# Designing an antibody Fv against a DUF177 domain-containing protein

Target, a DUF177 domain-containing protein: MLSFNVAQLEKGLIGSTREYQIDDPLTVDGQNINVKGSVKFTRTNRSILVSTDLKTALPLECCRCLNQYECPLEVRFEEEFFPTLDVTSGLPLDVEDAEENFTIDEHHVLDLTEAIRQYVILAQPMKPLCRIDCPGIQTK

Starting Fv, numbered sequentially along each chain (prefixes H: and L:; target residues have none): VH: QITLKESGPTLVKPTQTLTLTCTVSGFDAAQSRINWIRQPPGKALEWLGVIAPLNRKSYNAAFMSRLTITKDNSKNQVVLTMNNMDPVDTATYYCARRGVASSERGFDYWGQGTLVTVSS VL: DIQMTQSPSSLSASVGDRVTITCKASQDIDDGLAWYQQKPGKAPKLLIYDADILETGVPDRFSGSGYGTDFTFTISSLQPEDIATYFCQQYKSSPYTFGQGTKLEIK

The predicted pose of the binder on its target:
């Protein structure tokens, strides 16, 4: 599950935390992968800070030998998710848009799916190699 | 040790394009929010824009028609491009990091700044 | 744009004095305000964020208070090394905006 109801954390004291282990499927560029590891939510003054330490593997094509290989990726990020509805009053909140922020929906659901997908894309090597010293295409 | 350093030309002619590079060390630009701020001589600081993780960008509307901020993660650099420079754009230009942790909301690390003079 | 009006524009005080600088926002910014110190020829240094939280490594003679539109920055006992210009900055809403600054001098 990459979606979490955070209403109780939103009501909590600043600095309160929740920790989860995830082991869930995700689709990245039409490929199904599994993402596994820890996520930590921290209640801040105006947001929930998400900290992750995730591992996955993405099928890539080696740029030297053109073989498919499983590229291991570590995905560590911190992102703030901003509520769009005040948990106490039920009134809409203005979300600061200077940085195209991630948000928590009107049902107080924090969905990690898009953030994780984008960070997996970012973590890919610019020059995928099945191994560091790949000899390239071999001929007999 | 966290550092930022601005580099680029110090003199630009009117109508030319300014290109400044912010080189960061001690942290990963790809995972960071790097802002450009300028200070005209004797005037207040002006926020120009930001590039955030996942190539998310936001520009001050007053400059957005001629401003581009890009990131080169392989070089740990952020690049400011400002078109059609005018003498009123003469300022010290800074790059600065905005912290993401729950208690670091201001610009916690700044480069030393580079003075750009726009003159015939 | 949210306009930040800072006062006084300049201030002269003696070592040991209590110094107070104010900053007024044209709109409600909650506590989304920072204070910076800028020495001549140097970049600004963050002192206070979220109106009243001291940045790590900043001496506790610096403090801030306020919420909404009216904010106060205080140096409890002025030191010779505190000669600088001080700025407020709001980050509640884009574009982020800065006060004009207060130039602080020692008598």
């Amino acid at each position: 599950m990459l979606s979490f109801n955070v209403a109780q954390l939103e009501k909590g004291l600043i600095g309160s935390t929740r920790e989860y282990q995830i082991d869930d499927p995700l689709t990245v560029d039409g490929q199904n992968i599994n993402v596994k590891g820890s996520v930590k939510f921290t209640r801040t003054n105006r947001s929930i800070l998400v900290s992750t330490d995730l591992k996955t593997a993405l099928p890539l094509e080696c740029c030297r030998c053109l073989n498919q290989y499983e590229c291991p990726l570590e995905v560590r990020f911190e992102e703030e998710f901003f509520p769009t509805l005040d948990v106490t009053s039920g009134l809409p909140l203005d979300v600061e848009d200077a940085e195209e922020n991630f948000t928590i929906d009107e049902h107080h659901v924090l969905d990690l799916t898009e953030a994780i997908r984008q960070y997996v894309i970012l973590a890919q090597p610019m020059k995928p190699l099945c191994r560091i010293d790949c000899p390239g295409i071999q001929t007999k | 040790q966290i550092t930022l350093k601005e580099s680029g030309p110090t003199l630009v002619k009117p109508t030319q394009t300014l290109t400044l590079t912010c080189t960061v060390s001690g942290f990963d630009a790809a995972q960071s929010r790097i802002n450009w701020i300028r200070q005209p001589p004797g005037k207040a600081l002006e926020w120009l824009g930001v590039i955030a993780p996942l190539n998310r960008k936001s520009y001050n509307a007053a400059f957005m028609s001629r401003l581009t901020i890009t990131k080169d993660n392989s070089k740990n650099q952020v690049v400011l491009t400002m078109n059609n420079m005018d003498p009123v754009d003469t300022a010290t230009y800074y790059c600065a990091r905005r912290g993401v942790a729950s208690s670091e909301r201001g610009f916690d690390y700044w480069g030393q700044g580079t003075l750009v003079t726009v003159s015939s | 744009d949210i306009q930040m009006t800072q006062s006084p524009s300049s201030l002269s005080a003696s070592v040991g004095d209590r110094v107070t600088i104010t900053c007024k926002a044209s709109q409600d910014i909650d506590d989304g305000l920072a204070w910076y110190q800028q020495k001549p020829g140097k970049a600004p240094k963050l002192l206070i964020y979220d109106a009243d939280i001291l940045e790590t490594g900043v001496p506790d003679r610096f403090s801030g208070s306020g919420y909404g539109t009216d904010f106060t920055f205080t140096i409890s006992s002025l030191q010779p090394e505190d000669i600088a210009t001080y700025f407020c900055q709001q980050y509640k809403s884009s574009p982020y905006t800065f006060g004009q600054g207060t130039k602080l001098e020692i008598k």

All structures and binding outcomes here came from prediction, and none was measured.

1. With H:S102P and H:R105D in place, predicted binding fell sharply, and the starting design remained the incumbent. In CDR-H3, H:Ser102 had grazed Thr44 and Leu49, while H:Arg105 had hydrogen-bonded to Thr44 beside the like-charged Arg46. Aspartate might have relieved that repulsion, but was perhaps too short to reach Thr44. The complex could not be modelled reliably, leaving the cause open.

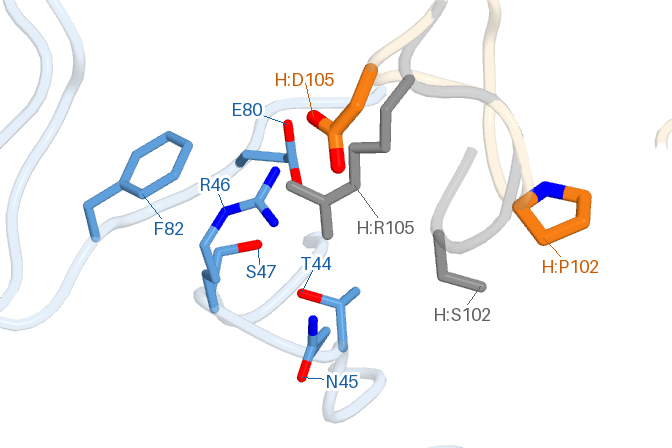
H:R105D and H:S102P overlaid on the earlier pose near Thr44, Arg46 and Glu80, with old side chains gray, new ones orange and target residues blue. These views use one predicted model apiece and draw its polar contacts as dashes; the description keeps to bonds found in a majority of the models.

2. H:Q31F and H:S58M, in CDR-H1 and CDR-H2, were predicted to disfavor binding and were dropped. H:Gln31 had hydrogen-bonded to the Arg76 backbone and lain against Tyr119; H:Ser58 had rested on Ala98 and bonded to its backbone. Neither new side chain could make such bonds, a plausible cost, though no dependable pose emerged.

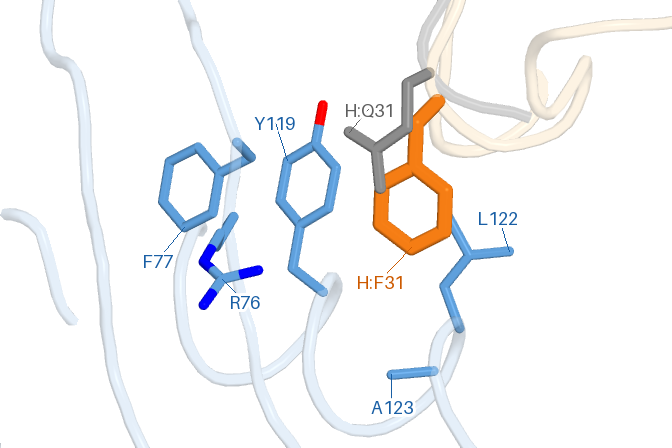
H:Q31F beside Arg76, Tyr119 and Leu122.

3. For H:K57N, H:V100I and H:S102P, computed binding improved, and this design became the incumbent. H:Val100 had leaned on Glu78, whereas the larger isoleucine lay across Leu49, Glu79 and Glu80, probably burying more of the target's strands. H:Asn57 and H:Pro102 made only glancing contacts, like their predecessors. Elsewhere, H:Trp47 settled against Ala98, H:Arg98 gained a salt bridge to Asp97, and H:Arg105 bonded to Asn45. No swap could be credited alone, but proline's acceptability here pointed to H:R105D as the likelier problem in design 1.

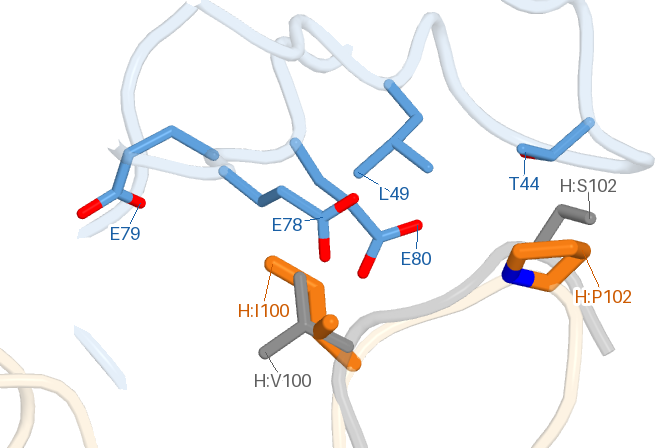
H:V100I and H:S102P near Leu49, Glu78, Glu79 and Glu80.

4. The H:R56Y, L:D50K and L:Y91R design's predicted affinity sank far below the incumbent's, with no trustworthy pose. H:Arg56 in CDR-H2 had formed a salt bridge with Glu79, bonded to the Glu100 backbone and rested against Glu100 and Phe102. Tyrosine could not supply its charge. L:Asp50 had bonded to Asn45 and L:Tyr91 had brushed Arg46, so the light-chain swaps may also have crowded positive charge around Arg46.

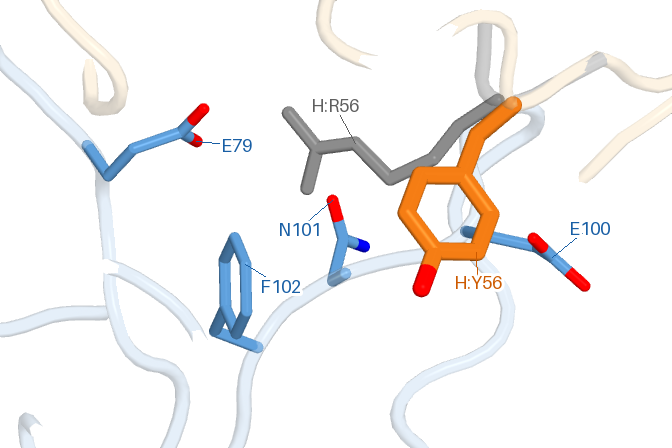
H:R56Y overlaid on the earlier pose near Glu79, Glu100 and Phe102.

5. As for H:A101S, H:R105W and L:D31S, modelled binding went down steeply, and the Fv's placement became uncertain. H:Ala101 had touched Glu80, with which H:Arg105 by now formed a salt bridge while bonding to Thr44 and Asn45. L:Asp31 in CDR-L1 had also bonded to Asn45. A bulky, neutral tryptophan and a short serine probably could not sustain this polar network.

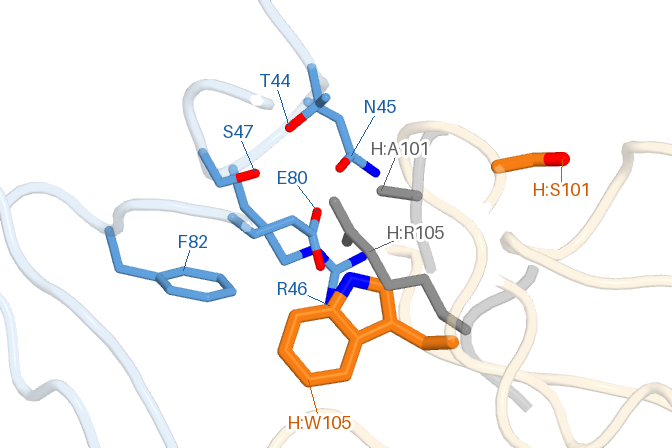
H:R105W and H:A101S near Thr44, Asn45 and Glu80.

6. With H:R33Y and H:L54V in place, predicted binding fell a long way. H:Arg33 in CDR-H1 had paired with Glu79 and Glu99, and H:Leu54 in CDR-H2 had nestled among Phe102, Gln118, Tyr119 and Leu122. Tyrosine removed a complementary charge, and valine had less reach into that largely hydrophobic patch. Either could have mattered; no reliable pose distinguished them.

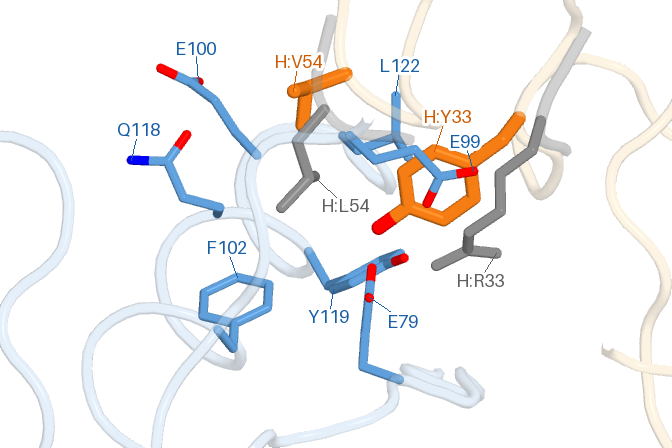
H:L54V and H:R33Y overlaid on the earlier pose near Glu79, Glu99, Phe102 and Tyr119.

7. H:A52H and L:K92R, in CDR-H2 and CDR-L3, strongly disfavored computed binding and left the pose unresolved. H:Ala52 had sat against Glu99, where histidine may have been too large. L:Lys92 had only skimmed Arg46, Glu96 and Asp97, and arginine preserved its charge, so crowding at H:52 seemed the simpler explanation.

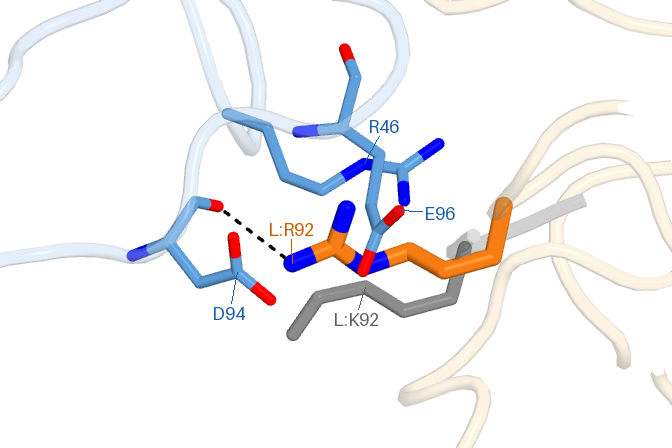
L:K92R near Arg46, Asp94 and Glu96.

8. For H:R98K and L:D50Y, predicted binding worsened greatly, and no convincing complex emerged. H:Arg98 in CDR-H3 had bridged Asp97 and Glu99. Lysine kept the charge but lacked the broad guanidinium group suited to spanning carboxylates. Tyrosine in CDR-L2 might equally have disrupted the hydrogen bond from L:Asp50 to Asn45.

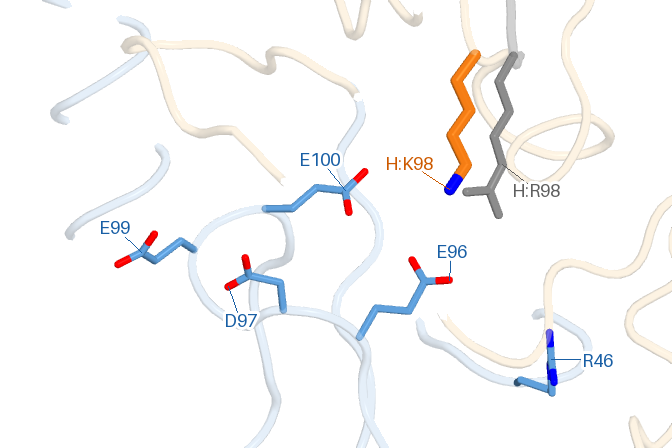
H:R98K near Asp97 and Glu99.

9. The H:Q31Y and L:Y96W design's predicted affinity rose above the incumbent's, and both swaps were carried forward. H:Tyr31 gave up glutamine's bond to the Arg76 backbone but lay against Leu122 as well as Tyr119. In CDR-L3, L:Trp96 kept tyrosine's contact with Ala98 and lost its bond to Asp97. Broader nonpolar packing apparently outweighed the lost hydrogen bonds, although neither swap was tested alone.

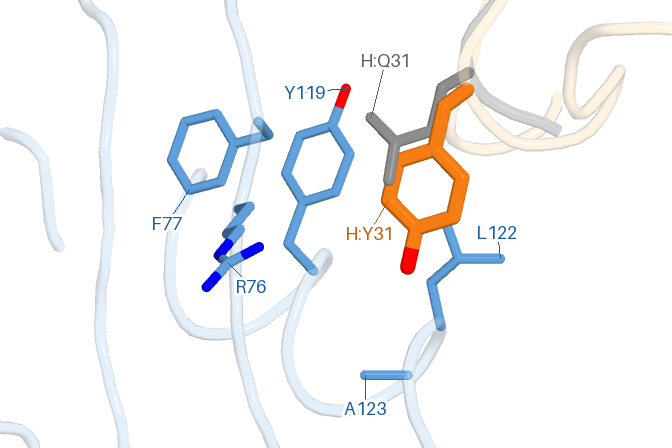
H:Q31Y beside Arg76, Tyr119 and Leu122.

10. As for H:R56A and L:D31H, computed binding went far down from the new incumbent's, without a credible pose. Alanine could reproduce neither the salt bridge from H:Arg56 to Glu79 nor its reach over Glu100 and Phe102. Histidine may also have disturbed the bond between L:Asp31 and Asn45.

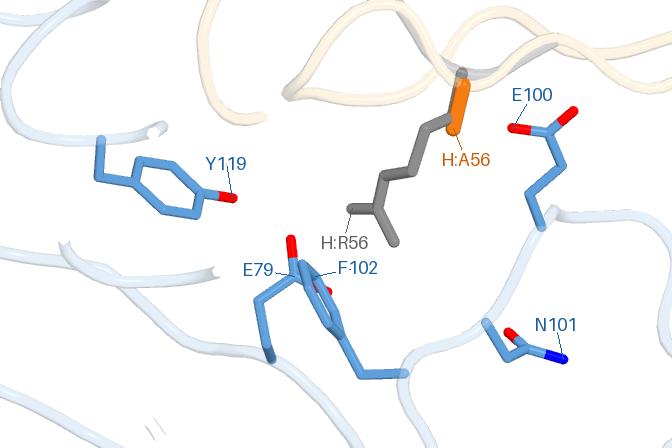
H:R56A overlaid on the earlier pose near Glu79, Glu100 and Phe102.

11. With H:R56G and L:Y91P in place, predicted binding fell heavily and the arrangement was again uncertain. Glycine removed the side chain that had engaged Glu79, Glu100 and Phe102. L:Tyr91 had scarcely met Arg46, but proline could have distorted CDR-L3. Tyrosine, alanine and glycine at H:56 had now all accompanied large losses, implicating the arginine, though always alongside other swaps.

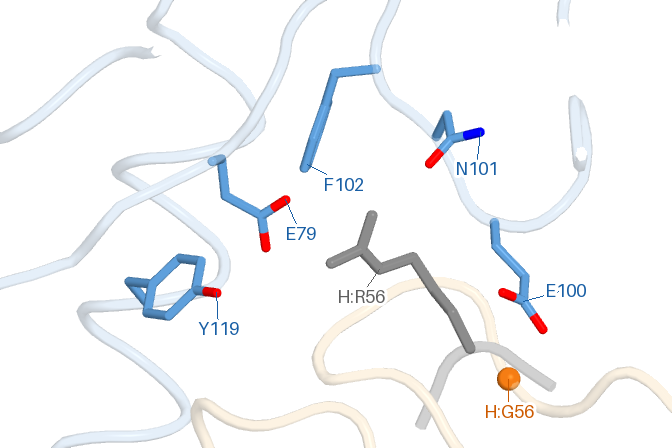
H:R56G near Glu79, Glu100 and Phe102.

12. H:R33H and H:R98N, within the heavy-chain binding loops, strongly disfavored modelled binding and yielded no settled pose. Both arginines had formed salt bridges with Glu99, and H:Arg33 also with Glu79. Shorter, largely neutral replacements probably left those acids without partners.

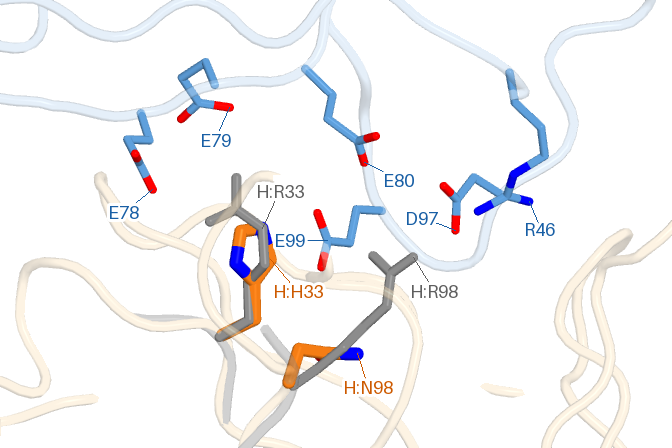
H:R33H and H:R98N overlaid on the earlier pose near Glu79, Asp97 and Glu99.

13. For H:Y31L and L:S93H, predicted binding worsened. H:Leu31 still met Tyr119 but no longer covered Leu122, suggesting that tyrosine's reach had been useful. In CDR-L3, L:Ser93 had hydrogen-bonded to Glu96, whereas histidine merely brushed Asp94. Either loss could have contributed.

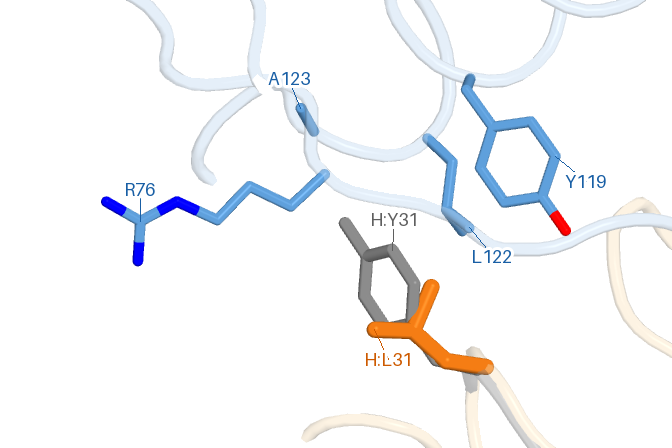
H:Y31L beside Tyr119 and Leu122.

14. The H:Y31I and H:S58R design's computed affinity sank far below the incumbent's, and its geometry could not be trusted. Isoleucine probably could not span Tyr119 and Leu122 as tyrosine had. Arginine, like methionine earlier, put a long side chain where the small H:Ser58 had bonded to the Ala98 backbone, and may not have fitted despite the acidic surroundings.

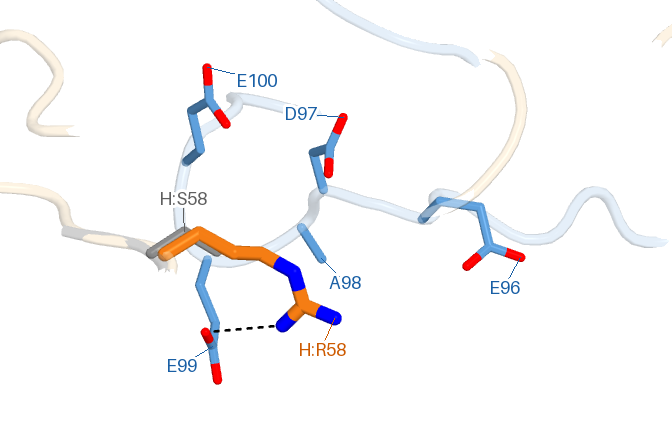
H:S58R near Asp97, Ala98 and Glu99.

15. As for H:A101S, H:G106A and L:D31S, predicted binding went down sharply. H:Ala101 had grazed Leu49, while serine there made no lasting contact, nor did either residue at H:106. L:Ser31 stayed near Asn45 but lost aspartate's hydrogen bond. The unchanged H:Ile100 also came away from Leu49, Glu79 and Glu80. Direct contacts did not explain that loss, though a shift in CDR-H3 could have.

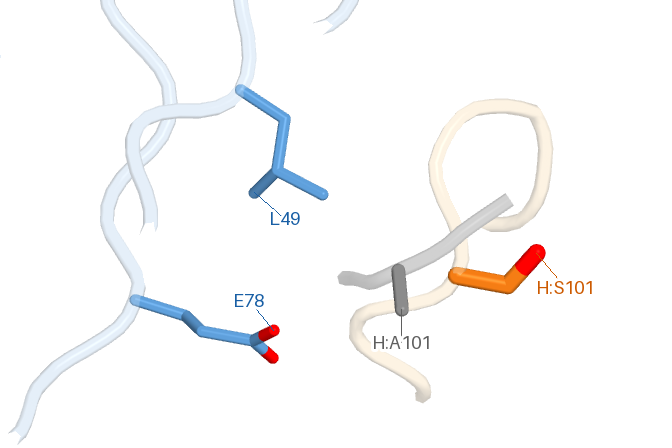
H:A101S near Leu49 and Glu78.

Design 9 was the best overall, carrying H:Q31Y, H:K57N, H:V100I, H:S102P and L:Y96W. It was predicted to bind far better than the start, with moderate confidence in its interface.

Final sequence: VH: QITLKESGPTLVKPTQTLTLTCTVSGFDAAYSRINWIRQPPGKALEWLGVIAPLNRNSYNAAFMSRLTITKDNSKNQVVLTMNNMDPVDTATYYCARRGIAPSERGFDYWGQGTLVTVSS VL: DIQMTQSPSSLSASVGDRVTITCKASQDIDDGLAWYQQKPGKAPKLLIYDADILETGVPDRFSGSGYGTDFTFTISSLQPEDIATYFCQQYKSSPWTFGQGTKLEIK

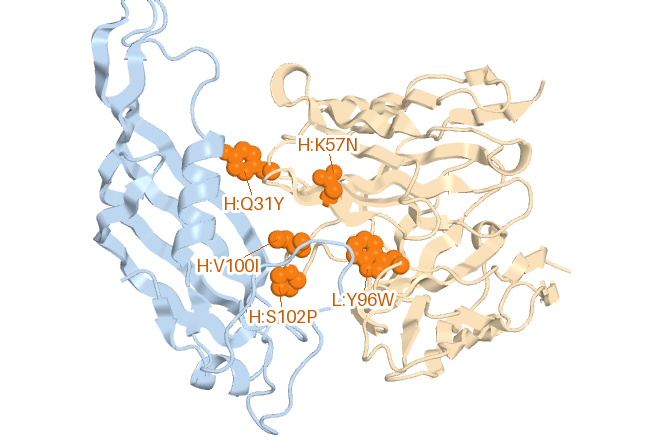
The whole final complex, with the target pale blue, the binder pale orange and side chains that differ from the start as orange spheres.

The predictions favored arginines at H:33, H:56 and H:98 facing Glu79 and the acidic loop around Glu99, and another at H:105 linking Glu80 to Thr44 and Asn45. Around these they favored broad packing: H:Tyr31 and H:Leu54 on the helix bearing Tyr119 and Leu122, H:Ile100 across the strands, and L:Trp96 on Ala98. Short polar side chains suited the hydrogen-bonding sites, with H:Ser58 at Ala98, L:Asp31 at Asn45 and L:Ser93 at Glu96. Since swaps always came in groups, each preference remained an inference. Taken together, the predictions argued against replacing those arginines, adding bulk at H:52 or H:58, placing positive charge near Arg46, or unsettling CDR-H3 around H:Ile100.